# An antibody Fv against an OB-fold protein from Terriglobia

An arginine on one strand of the target stands out in this site, because both antibody chains meet there: the heavy chain pairs with its backbone, and the light chain packs against it. The target is an OB-fold domain-containing protein from Terriglobia, possibly just one domain of it.

Target sequence: MSDRPPLTAGTIYTETVVHSPPEPLVKEAPYQIAIVELDSGSRVTGRIEGDRVSIGDRVSFSGFRNEVPFFRKSS

Starting Fv: VH: EVQLVESGAEVKKPGSSVKVSCKASGGTLSALAITWVRQAPGQGLEWVGGFDYLAGTANYAQKFQGRVTITADESTSTAYMELTSLTSEDTAVYYCARDSPLVLHALDPWGQGTLVTVSS VL: DIQLTQSPSSLSASVGDRVTITCQASQDIRKFLNWYQQKPGKAPNLLIYDASKLHTGVPSRFRGSGSGTDFTFTISSLQPEDIATYYCQQAHELPLTFGQGTRLEIK

A model of the two together, with the target as the first chain:
Amino acid sequence: MSDRPPLTAGTIYTETVVHSPPEPLVKEAPYQIAIVELDSGSRVTGRIEGDRVSIGDRVSFSGFRNEVPFFRKSS
Amino acid sequence: EVQLVESGAEVKKPGSSVKVSCKASGGTLSALAITWVRQAPGQGLEWVGGFDYLAGTANYAQKFQGRVTITADESTSTAYMELTSLTSEDTAVYYCARDSPLVLHALDPWGQGTLVTVSS
Amino acid sequence: DIQLTQSPSSLSASVGDRVTITCQASQDIRKFLNWYQQKPGKAPNLLIYDASKLHTGVPSRFRGSGSGTDFTFTISSLQPEDIATYYCQQAHELPLTFGQGTRLEIK
Repeated sequence: MSDRPPLTAGTIYTETVVHSPPEPLVKEAPYQIAIVELDSGSRVTGRIEGDRVSIGDRVSFSGFRNEVPFFRKSS
Repeated sequence: EVQLVESGAEVKKPGSSVKVSCKASGGTLSALAITWVRQAPGQGLEWVGGFDYLAGTANYAQKFQGRVTITADESTSTAYMELTSLTSEDTAVYYCARDSPLVLHALDPWGQGTLVTVSS
Repeated sequence: DIQLTQSPSSLSASVGDRVTITCQASQDIRKFLNWYQQKPGKAPNLLIYDASKLHTGVPSRFRGSGSGTDFTFTISSLQPEDIATYYCQQAHELPLTFGQGTRLEIK
């Protein structure tokens, strides 16, 4: 069993928009990625879906897709 | 579970280049960030650089800037580190490691290491 | 670059002893410090992340603590299989940097 931090909610630590990703992801570009500081204190890199985010925004975990964590801006 | 298997040991002459491979299994390379750490005989650990597949970027330690290129091939789930202009000071075991997708900059797992010996 | 200084550089202890290793960072790295164990001839193995969190499968005798610049790694009751070199590594920023290592031997 993995003792990894739960992916729930967090705050955007850094973000950038990826325009030229590696070939499997080219058709999904542009997309926003972020380092999320989770409420547990750990940091994770994930993709942002829905509204674009800025540093300091609150986000919630919305699931894994192809082993990549996705987050969405909290309302 | 992810496993990393590196290419075999190499003996190189000064001034030449080496390209070490790191094959991932048990996960997709498109969700991986692979980093490279070397260890000279009897010495500590030194970060060389890494590639973040999701971001599409590589970062290198300053002392290797201009001599190292880190790439990935998703179709074979293999990352590569190429180091050029080798000197005897580059003799080391070169490890690849996954930069954890859940804990940024925690390195797990590691490959078994590739010994690169640079001698004339 | 962030420099990490481990103390001591080496030590010998008996089975059952409490072992303490420290790591000092040249600047504030919050809690973003990891600990690794490297047995002779093997790759390093992650023990502790984010200063105090135990990696999956790591025995509970291993503990970490600290924040800012001063960090401590403790083995509460040394076992024969703990012969290794231990490294701290800062995860705060690139370039990633490691302490010089602490070689642990058993008497």

Every structure here is a model, and every gain, loss or tie is a computational estimate rather than a measurement. Numbering runs sequentially along each chain, with no antibody scheme applied. Binder residues are marked heavy or light, and all others belong to the target, including that arginine, Arg43. Each mutant is built on the working design, the best so far, and compared with it.

## Mutant 1: heavy 54, light 50 and light 56

Three swaps come together: heavy leucine 54 to tyrosine, light aspartate 50 to serine and light threonine 56 to isoleucine. Heavy Leu54, in CDR-H2, makes a backbone hydrogen bond to Tyr31 and packs on Ile33, Arg47 and Val68. In CDR-L2, light Asp50 hydrogen-bonds to Ser42 and light Thr56 to the Asp3 backbone.

The mutant ranks far worse. The model cannot place it confidently on the target, so there are no reliable new contacts and no single swap to blame.

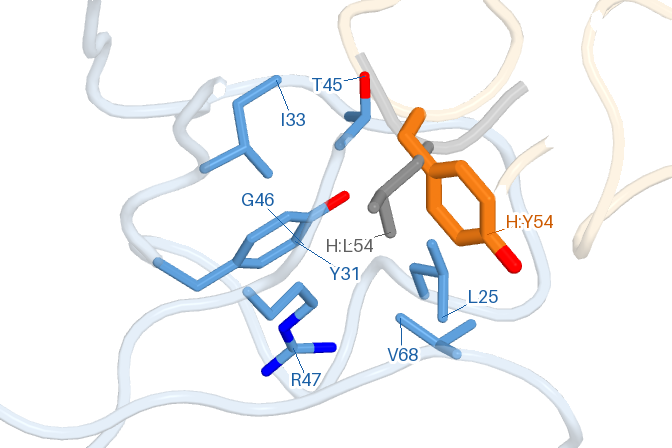
Heavy leucine 54 to tyrosine near Tyr31, Ile33, Arg47 and Val68, with the old side chain gray, the new one orange and target residues blue. Here and below, any dashes link polar atoms that lie close in one sampled model; a bond that most other predictions lack is treated as absent in the text.

## Mutant 2: light 32

Light phenylalanine 32 to alanine removes a CDR-L1 ring that packs on Arg43. Predicted affinity is lower. The alanine hardly reaches the arginine, and extra packing between light Asp50 and Ser42 does not compensate. Arginine's long stem and flat guanidinium group suit an aromatic neighbour, which is probably what is missed.

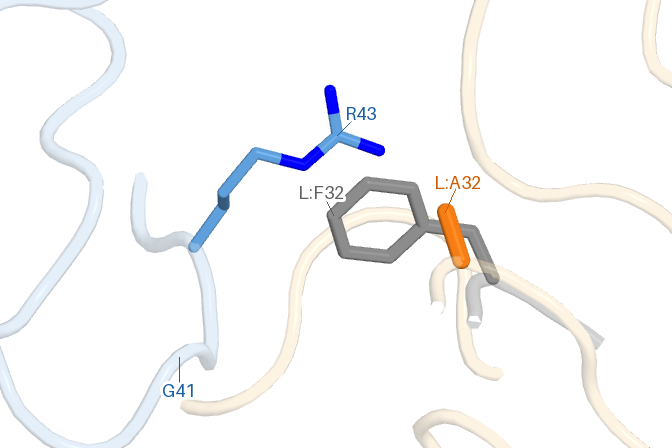
Light phenylalanine 32 to alanine, with Gly41 and Arg43.

## Mutant 3: light 32

Light phenylalanine 32 to glutamine puts a polar side chain in place of the same ring on Arg43. This is predicted to bind worse. The glutamine both packs on the arginine and hydrogen-bonds to it, but a flexible amide seems a poor substitute for a broad, rigid face.

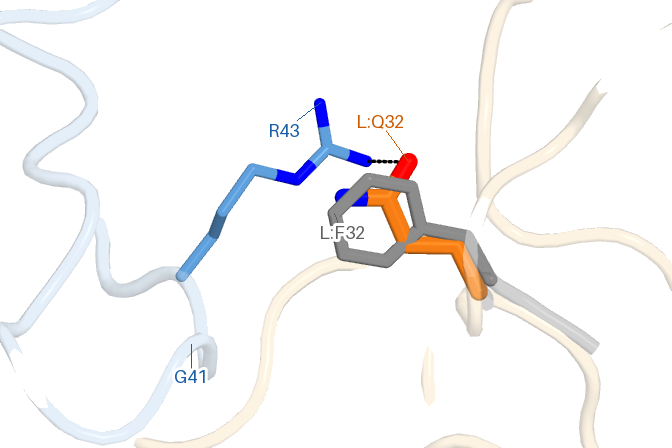
Light phenylalanine 32 to glutamine beside Gly41 and Arg43.

## Mutant 4: heavy 30

Heavy serine 30 to isoleucine changes a CDR-H1 residue that only grazes Val68. The swap is predicted to boost binding, and it enters the working design. The isoleucine packs on Pro24 and Leu25 in a proline-rich target loop, likely covering nonpolar surface that serine is too small and polar to use.

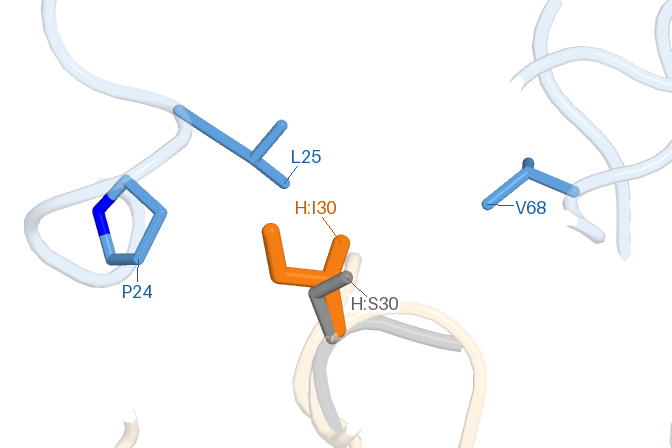
Heavy serine 30 to isoleucine, with Pro24, Leu25 and Val68.

## Mutant 5: heavy 54

Next is heavy leucine 54 to phenylalanine. In the working design, the leucine bonds to Tyr31 through its backbone and packs on Arg47 and Val68.

The predicted effect is negative. The phenylalanine keeps those contacts and adds Ile33 and Thr45, so lost contact is not the explanation. A rigid ring may simply fit this hollow less comfortably than a branched aliphatic group.

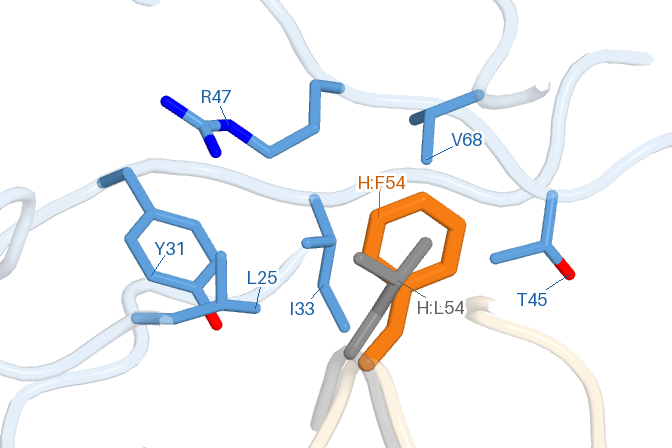
Heavy leucine 54 to phenylalanine among Tyr31, Ile33, Thr45, Arg47 and Val68.

## Mutant 6: heavy 53, light 32 and light 54

This mutant combines heavy tyrosine 53 to arginine, light phenylalanine 32 to tyrosine and light leucine 54 to asparagine. The original residues respectively pack on Pro22, pack on Arg43 and brush Asp3.

It ranks worse. Heavy Arg53 makes only slight contact with Pro22, light Tyr32 stays on Arg43 and adds a hydrogen bond to Glu37, and light Asn54 remains marginal. Losing the ring against Pro22 is a plausible cost, but the swaps cannot be separated.

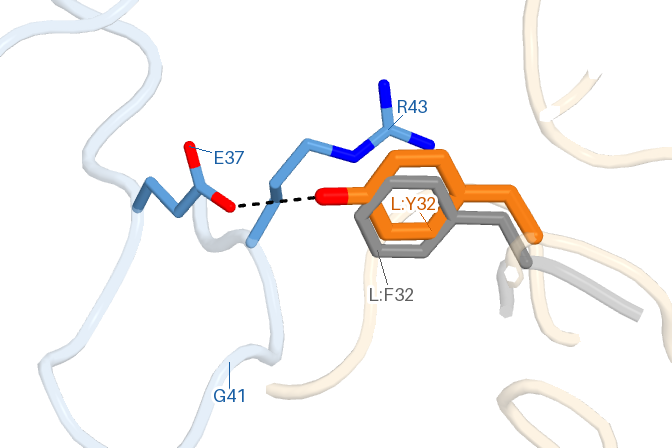
Light phenylalanine 32 to tyrosine, with Glu37, Gly41 and Arg43.

## Mutant 7: heavy 102, heavy 104 and light 49

The swaps are heavy leucine 102 to glutamate, heavy leucine 104 to isoleucine and light tyrosine 49 to arginine. In CDR-H3, heavy Leu102 packs on Phe64, while heavy Leu104 packs on Ile35 and Arg43 and pairs with the Arg43 backbone. Light Tyr49, in the framework, skims Asp3, Arg4, Pro5 and Ser42.

Predicted affinity is far lower. Yet heavy Glu102 forms a salt bridge with Arg4, light Arg49 forms one with Asp3, and heavy Ile104 keeps the old contacts and adds Val44. Ion pairs near the target's N-terminus may not repay the cost of desolvating the charges and leaving Phe64, though no swap is tested alone.

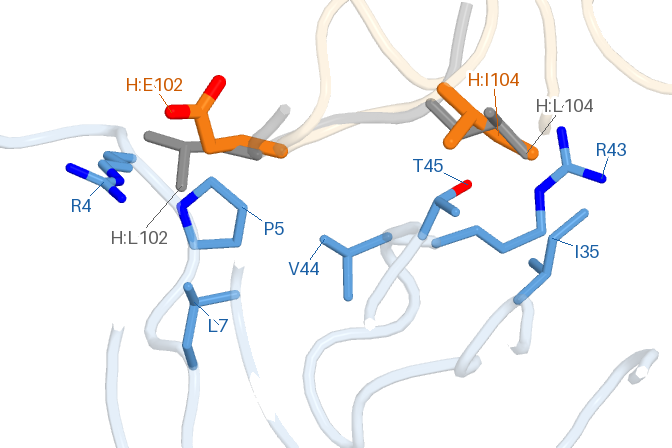
Heavy leucine 102 to glutamate and leucine 104 to isoleucine, with Arg4, Ile35, Arg43 and Val44.

## Mutant 8: heavy 103

Heavy valine 103 to leucine lengthens a CDR-H3 side chain that rests on Pro5. The mutant is predicted to bind worse. The leucine leaves Pro5 and only brushes Arg4, and light Lys53 loses its hydrogen bond to the Ser40 backbone. Heavy Pro101 gains contact with Thr45, and heavy Leu102 with Pro69, but the compact valine appears to be the better fit.

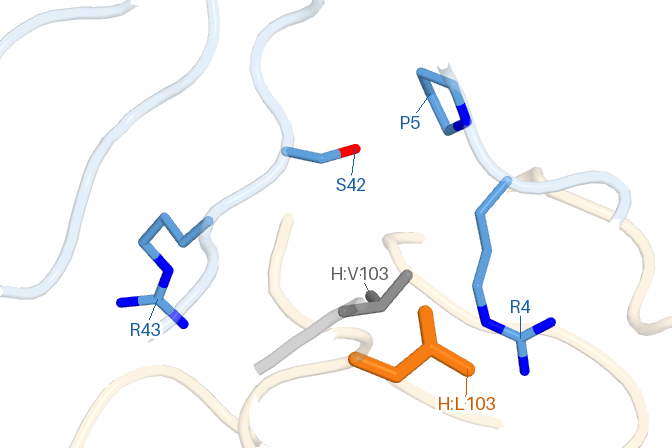
Heavy valine 103 to leucine near Arg4, Pro5, Ser42 and Arg43.

## Mutant 9: heavy 27, 28 and 56

All three swaps are in the heavy chain: glycine 27 to proline, threonine 28 to isoleucine and glycine 56 to asparagine. Heavy Gly27 grazes Glu67, heavy Thr28 makes a backbone hydrogen bond to it, and heavy Gly56 grazes Pro22.

The ranking is about the same, so the working design stands. Heavy Pro27 stays marginal and heavy Ile28 has no stable contact, while heavy Asn56 bonds to the Ser20 backbone and packs on Pro21 and Pro22. Gains and losses may cancel.

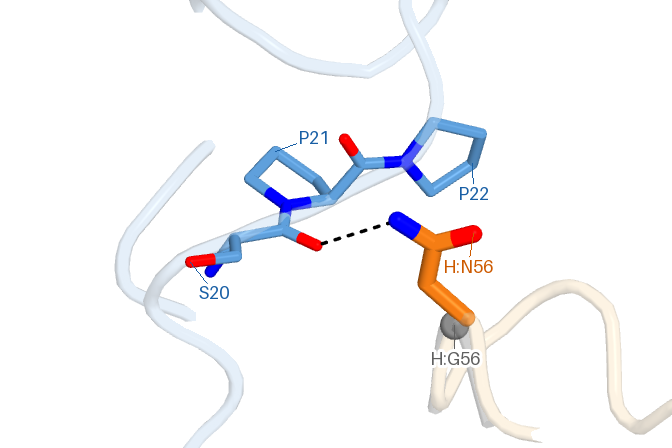
Heavy glycine 56 to asparagine beside Ser20, Pro21 and Pro22.

## Mutant 10: heavy 54

Heavy leucine 54 to aspartate puts a charge on the residue that contacts Tyr31, Arg47 and Val68. It is predicted to diminish binding sharply. Instead of pairing with Arg47, the aspartate ends up hydrogen-bonded to Thr14, and heavy Tyr53 moves from Pro22 to Thr45. The shifted pose suggests that this largely nonpolar hollow does not accommodate a short carboxylate.

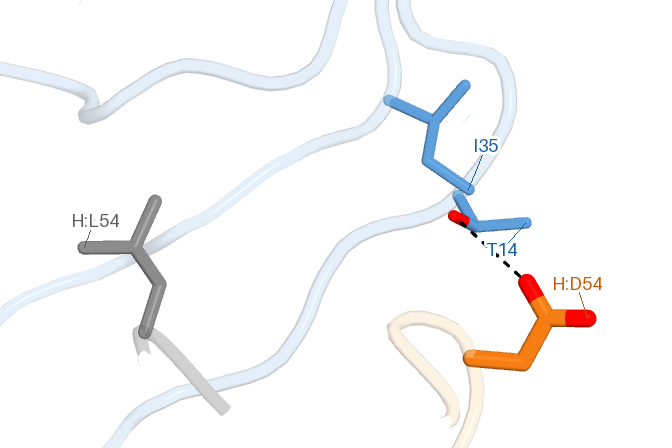
Heavy leucine 54 to aspartate, with Thr14 and Ile35, and the old binder laid onto the new pose.

## Mutant 11: light 50

Light aspartate 50 to asparagine neutralizes a residue that hydrogen-bonds to Ser42. Predicted affinity is essentially unchanged, and the swap is not kept. The asparagine makes the same bond, so the charge seems dispensable. Elsewhere, heavy Leu102 picks up Pro5 and light Lys53 lets go of Ser40.

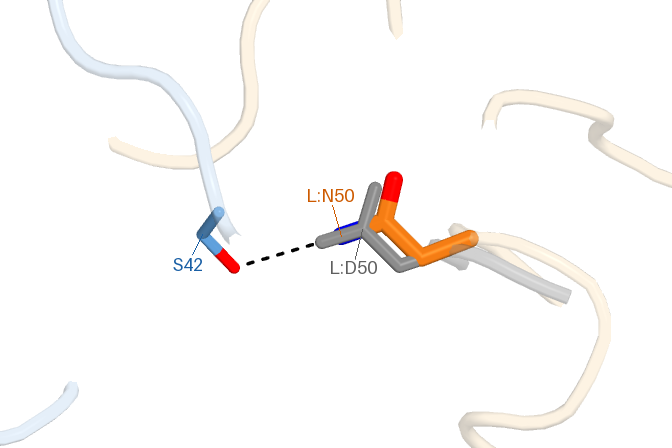
Light aspartate 50 to asparagine beside Ser42.

## Mutant 12: heavy 54

Heavy leucine 54 to tyrosine now comes alone, replacing the side chain that packs on Arg47 and Val68. It ranks worse. The tyrosine keeps the backbone bond to Tyr31 and packs on Ile33 and Val68, but no longer on Arg47. Taken with the phenylalanine result, this suggests that aromatic rings are the wrong shape here.

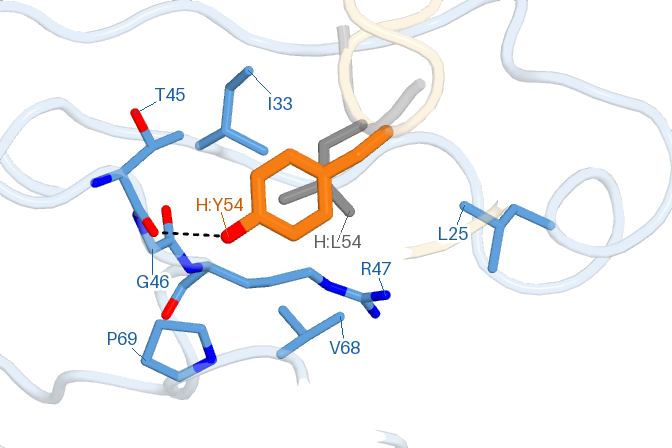
Heavy leucine 54 to tyrosine among Ile33, Thr45, Arg47 and Val68.

## Mutant 13: heavy 52, heavy 108 and light 32

Heavy aspartate 52 to leucine and heavy aspartate 108 to glycine accompany light phenylalanine 32 to tryptophan. Neither aspartate has a stable target contact, and the phenylalanine packs on Arg43.

Predicted affinity is higher, and all three swaps join the working design. Light Trp32 packs on Glu37 as well as Arg43, heavy Leu52 just reaches Ile33, and heavy Gly108 stays clear of the target. Heavy Pro101 also pairs with the Thr45 backbone, and light His55 packs on Asp3. The broader ring could be helping, as could the removal of acidic groups, but the credit belongs to the set.

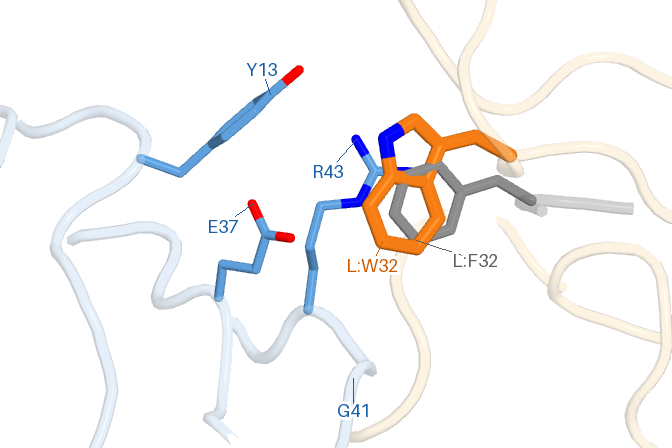
Light phenylalanine 32 to tryptophan, with Tyr13, Glu37, Gly41 and Arg43.

## Mutant 14: heavy 53

Heavy tyrosine 53 to phenylalanine takes the hydroxyl off a ring that at this stage only grazes Pro22. The predicted effect is roughly neutral, and the tyrosine stays. The phenylalanine packs on Pro22, Pro24 and Leu25 without any evident benefit, so either ring seems acceptable.

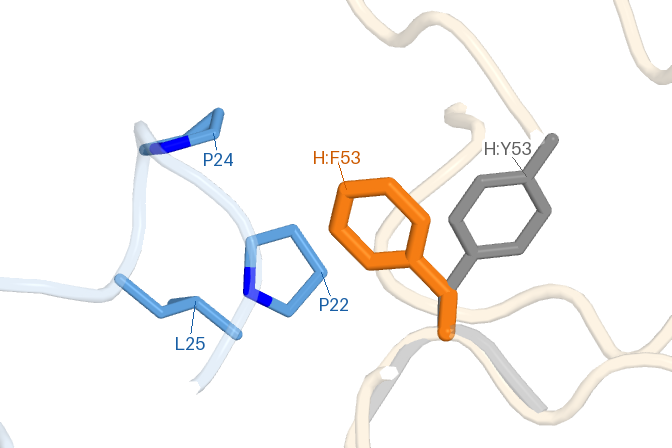
Heavy tyrosine 53 to phenylalanine against Pro22, Pro24 and Leu25.

## Mutant 15: heavy 53, light 30 and light 54

Here the swaps are heavy tyrosine 53 to arginine, light arginine 30 to lysine and light leucine 54 to glutamine. Light Arg30 forms a salt bridge with Glu37, while heavy Tyr53 and light Leu54 lightly touch Pro22 and Asp3, respectively.

The mutant is predicted to bind far worse. Light Lys30 holds no steady contact, and the other two positions remain peripheral. The lost salt bridge is a likely contributor, since lysine lacks arginine's reach and forked head. However, heavy Arg53 also appears in mutant 6 and may share the blame.

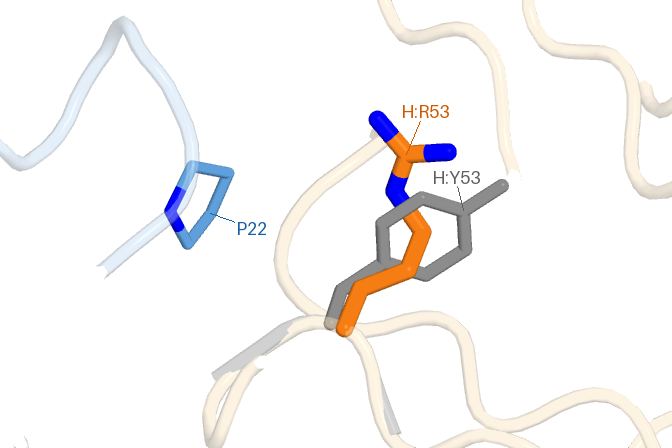
Heavy tyrosine 53 to arginine beside Pro22.

## Mutant 16: heavy 54

Heavy leucine 54 to isoleucine moves the branch point of the residue that contacts Tyr31, Arg47 and Val68. It ranks about level with the working design, which keeps its leucine. The isoleucine retains Tyr31 and Val68 and trades Arg47 for Ile33. Aliphatic character at this size seems to matter more than the exact neighbours.

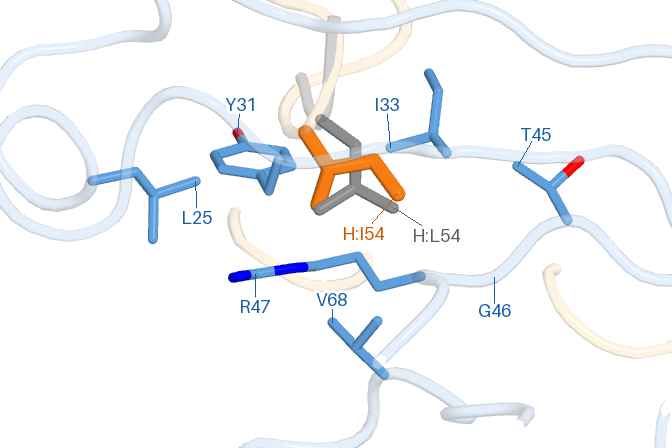
Heavy leucine 54 to isoleucine among Tyr31, Ile33, Arg47 and Val68.

## Mutant 17: heavy 101

Heavy proline 101 to leucine alters a CDR-H3 residue whose backbone hydrogen-bonds to that of Thr45. The predicted effect is positive, and the swap is carried forward. The leucine preserves that bond and packs on Thr45, Val68 and Pro69, probably filling nonpolar space beyond the proline's reach. Heavy Ile30 also gains packing on Pro24, and heavy Tyr53 packs on Glu23 and bonds to its backbone.

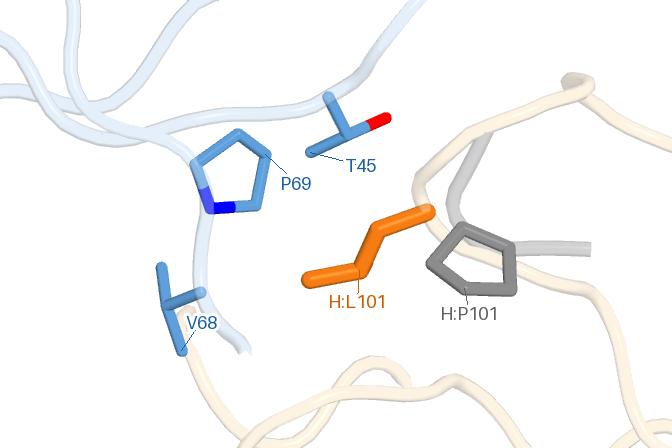
Heavy proline 101 to leucine, with Thr45, Val68 and Pro69.

## Mutant 18: light 54

Light leucine 54 to phenylalanine enlarges a CDR-L2 residue that hardly contacts Asp3. Predicted binding is much the same, and the swap is dropped. The ring is just as peripheral, so its added bulk presumably has nothing to cover.

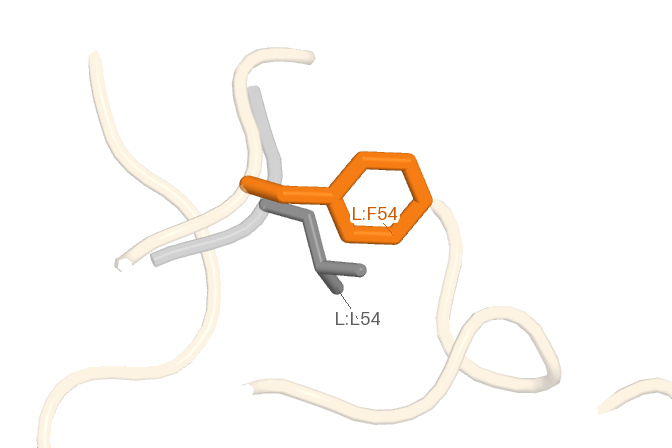
Light leucine 54 to phenylalanine, with no target residue close enough to be drawn.

## The final design

The best design is mutant 17, which ranks far better than the start and has a confidently modelled interface. It carries heavy Ile30, Leu52, Leu101 and Gly108, and light Trp32.

Final Fv: VH: EVQLVESGAEVKKPGSSVKVSCKASGGTLIALAITWVRQAPGQGLEWVGGFLYLAGTANYAQKFQGRVTITADESTSTAYMELTSLTSEDTAVYYCARDSLLVLHALGPWGQGTLVTVSS VL: DIQLTQSPSSLSASVGDRVTITCQASQDIRKWLNWYQQKPGKAPNLLIYDASKLHTGVPSRFRGSGSGTDFTFTISSLQPEDIATYYCQQAHELPLTFGQGTRLEIK

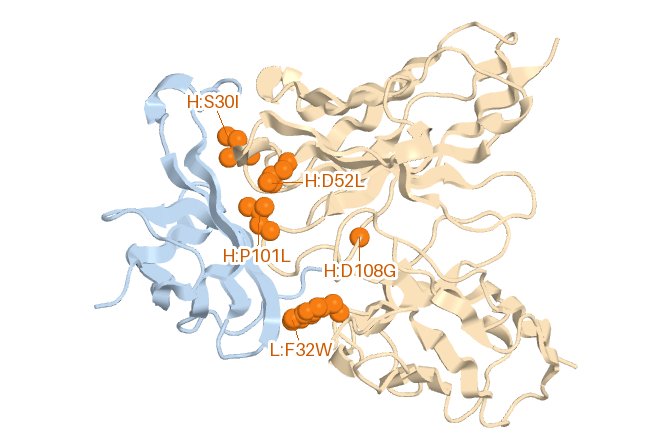
The whole final complex, with the target pale blue, the binder pale orange and side chains that differ from the start as orange spheres.

## What this target wants

The predictions favor a CDR-H3 that pairs with the target's strand, backbone to backbone at Arg43 and Thr45, and presents aliphatic side chains. Heavy Leu101 covers Thr45, Val68 and Pro69, heavy Leu102 meets Phe64, and heavy Leu104 lies on Ile35 and Arg43. At heavy 103, valine is preferred to leucine.

Around that core, they favor isoleucine at heavy 30 against Pro24 and Leu25, tyrosine or phenylalanine at heavy 53 along the same loop, and leucine or isoleucine at heavy 54 near Val68. On the light chain, they point to an aromatic face at 32 over Arg43, with tryptophan supported only in combination. Light Arg30 looks worth keeping for its salt bridge to Glu37, and either aspartate or asparagine serves at light 50.

The models argue against a ring or a carboxylate at heavy 54, and against alanine or glutamine at light 32. With less certainty, because those swaps come in groups, they also disfavor new charges at heavy 53, heavy 102 and light 49. Extra hydrogen bonds and salt bridges do not reliably help, and the clearest predicted gains come from well-fitted hydrophobic side chains on nonpolar surface within reach.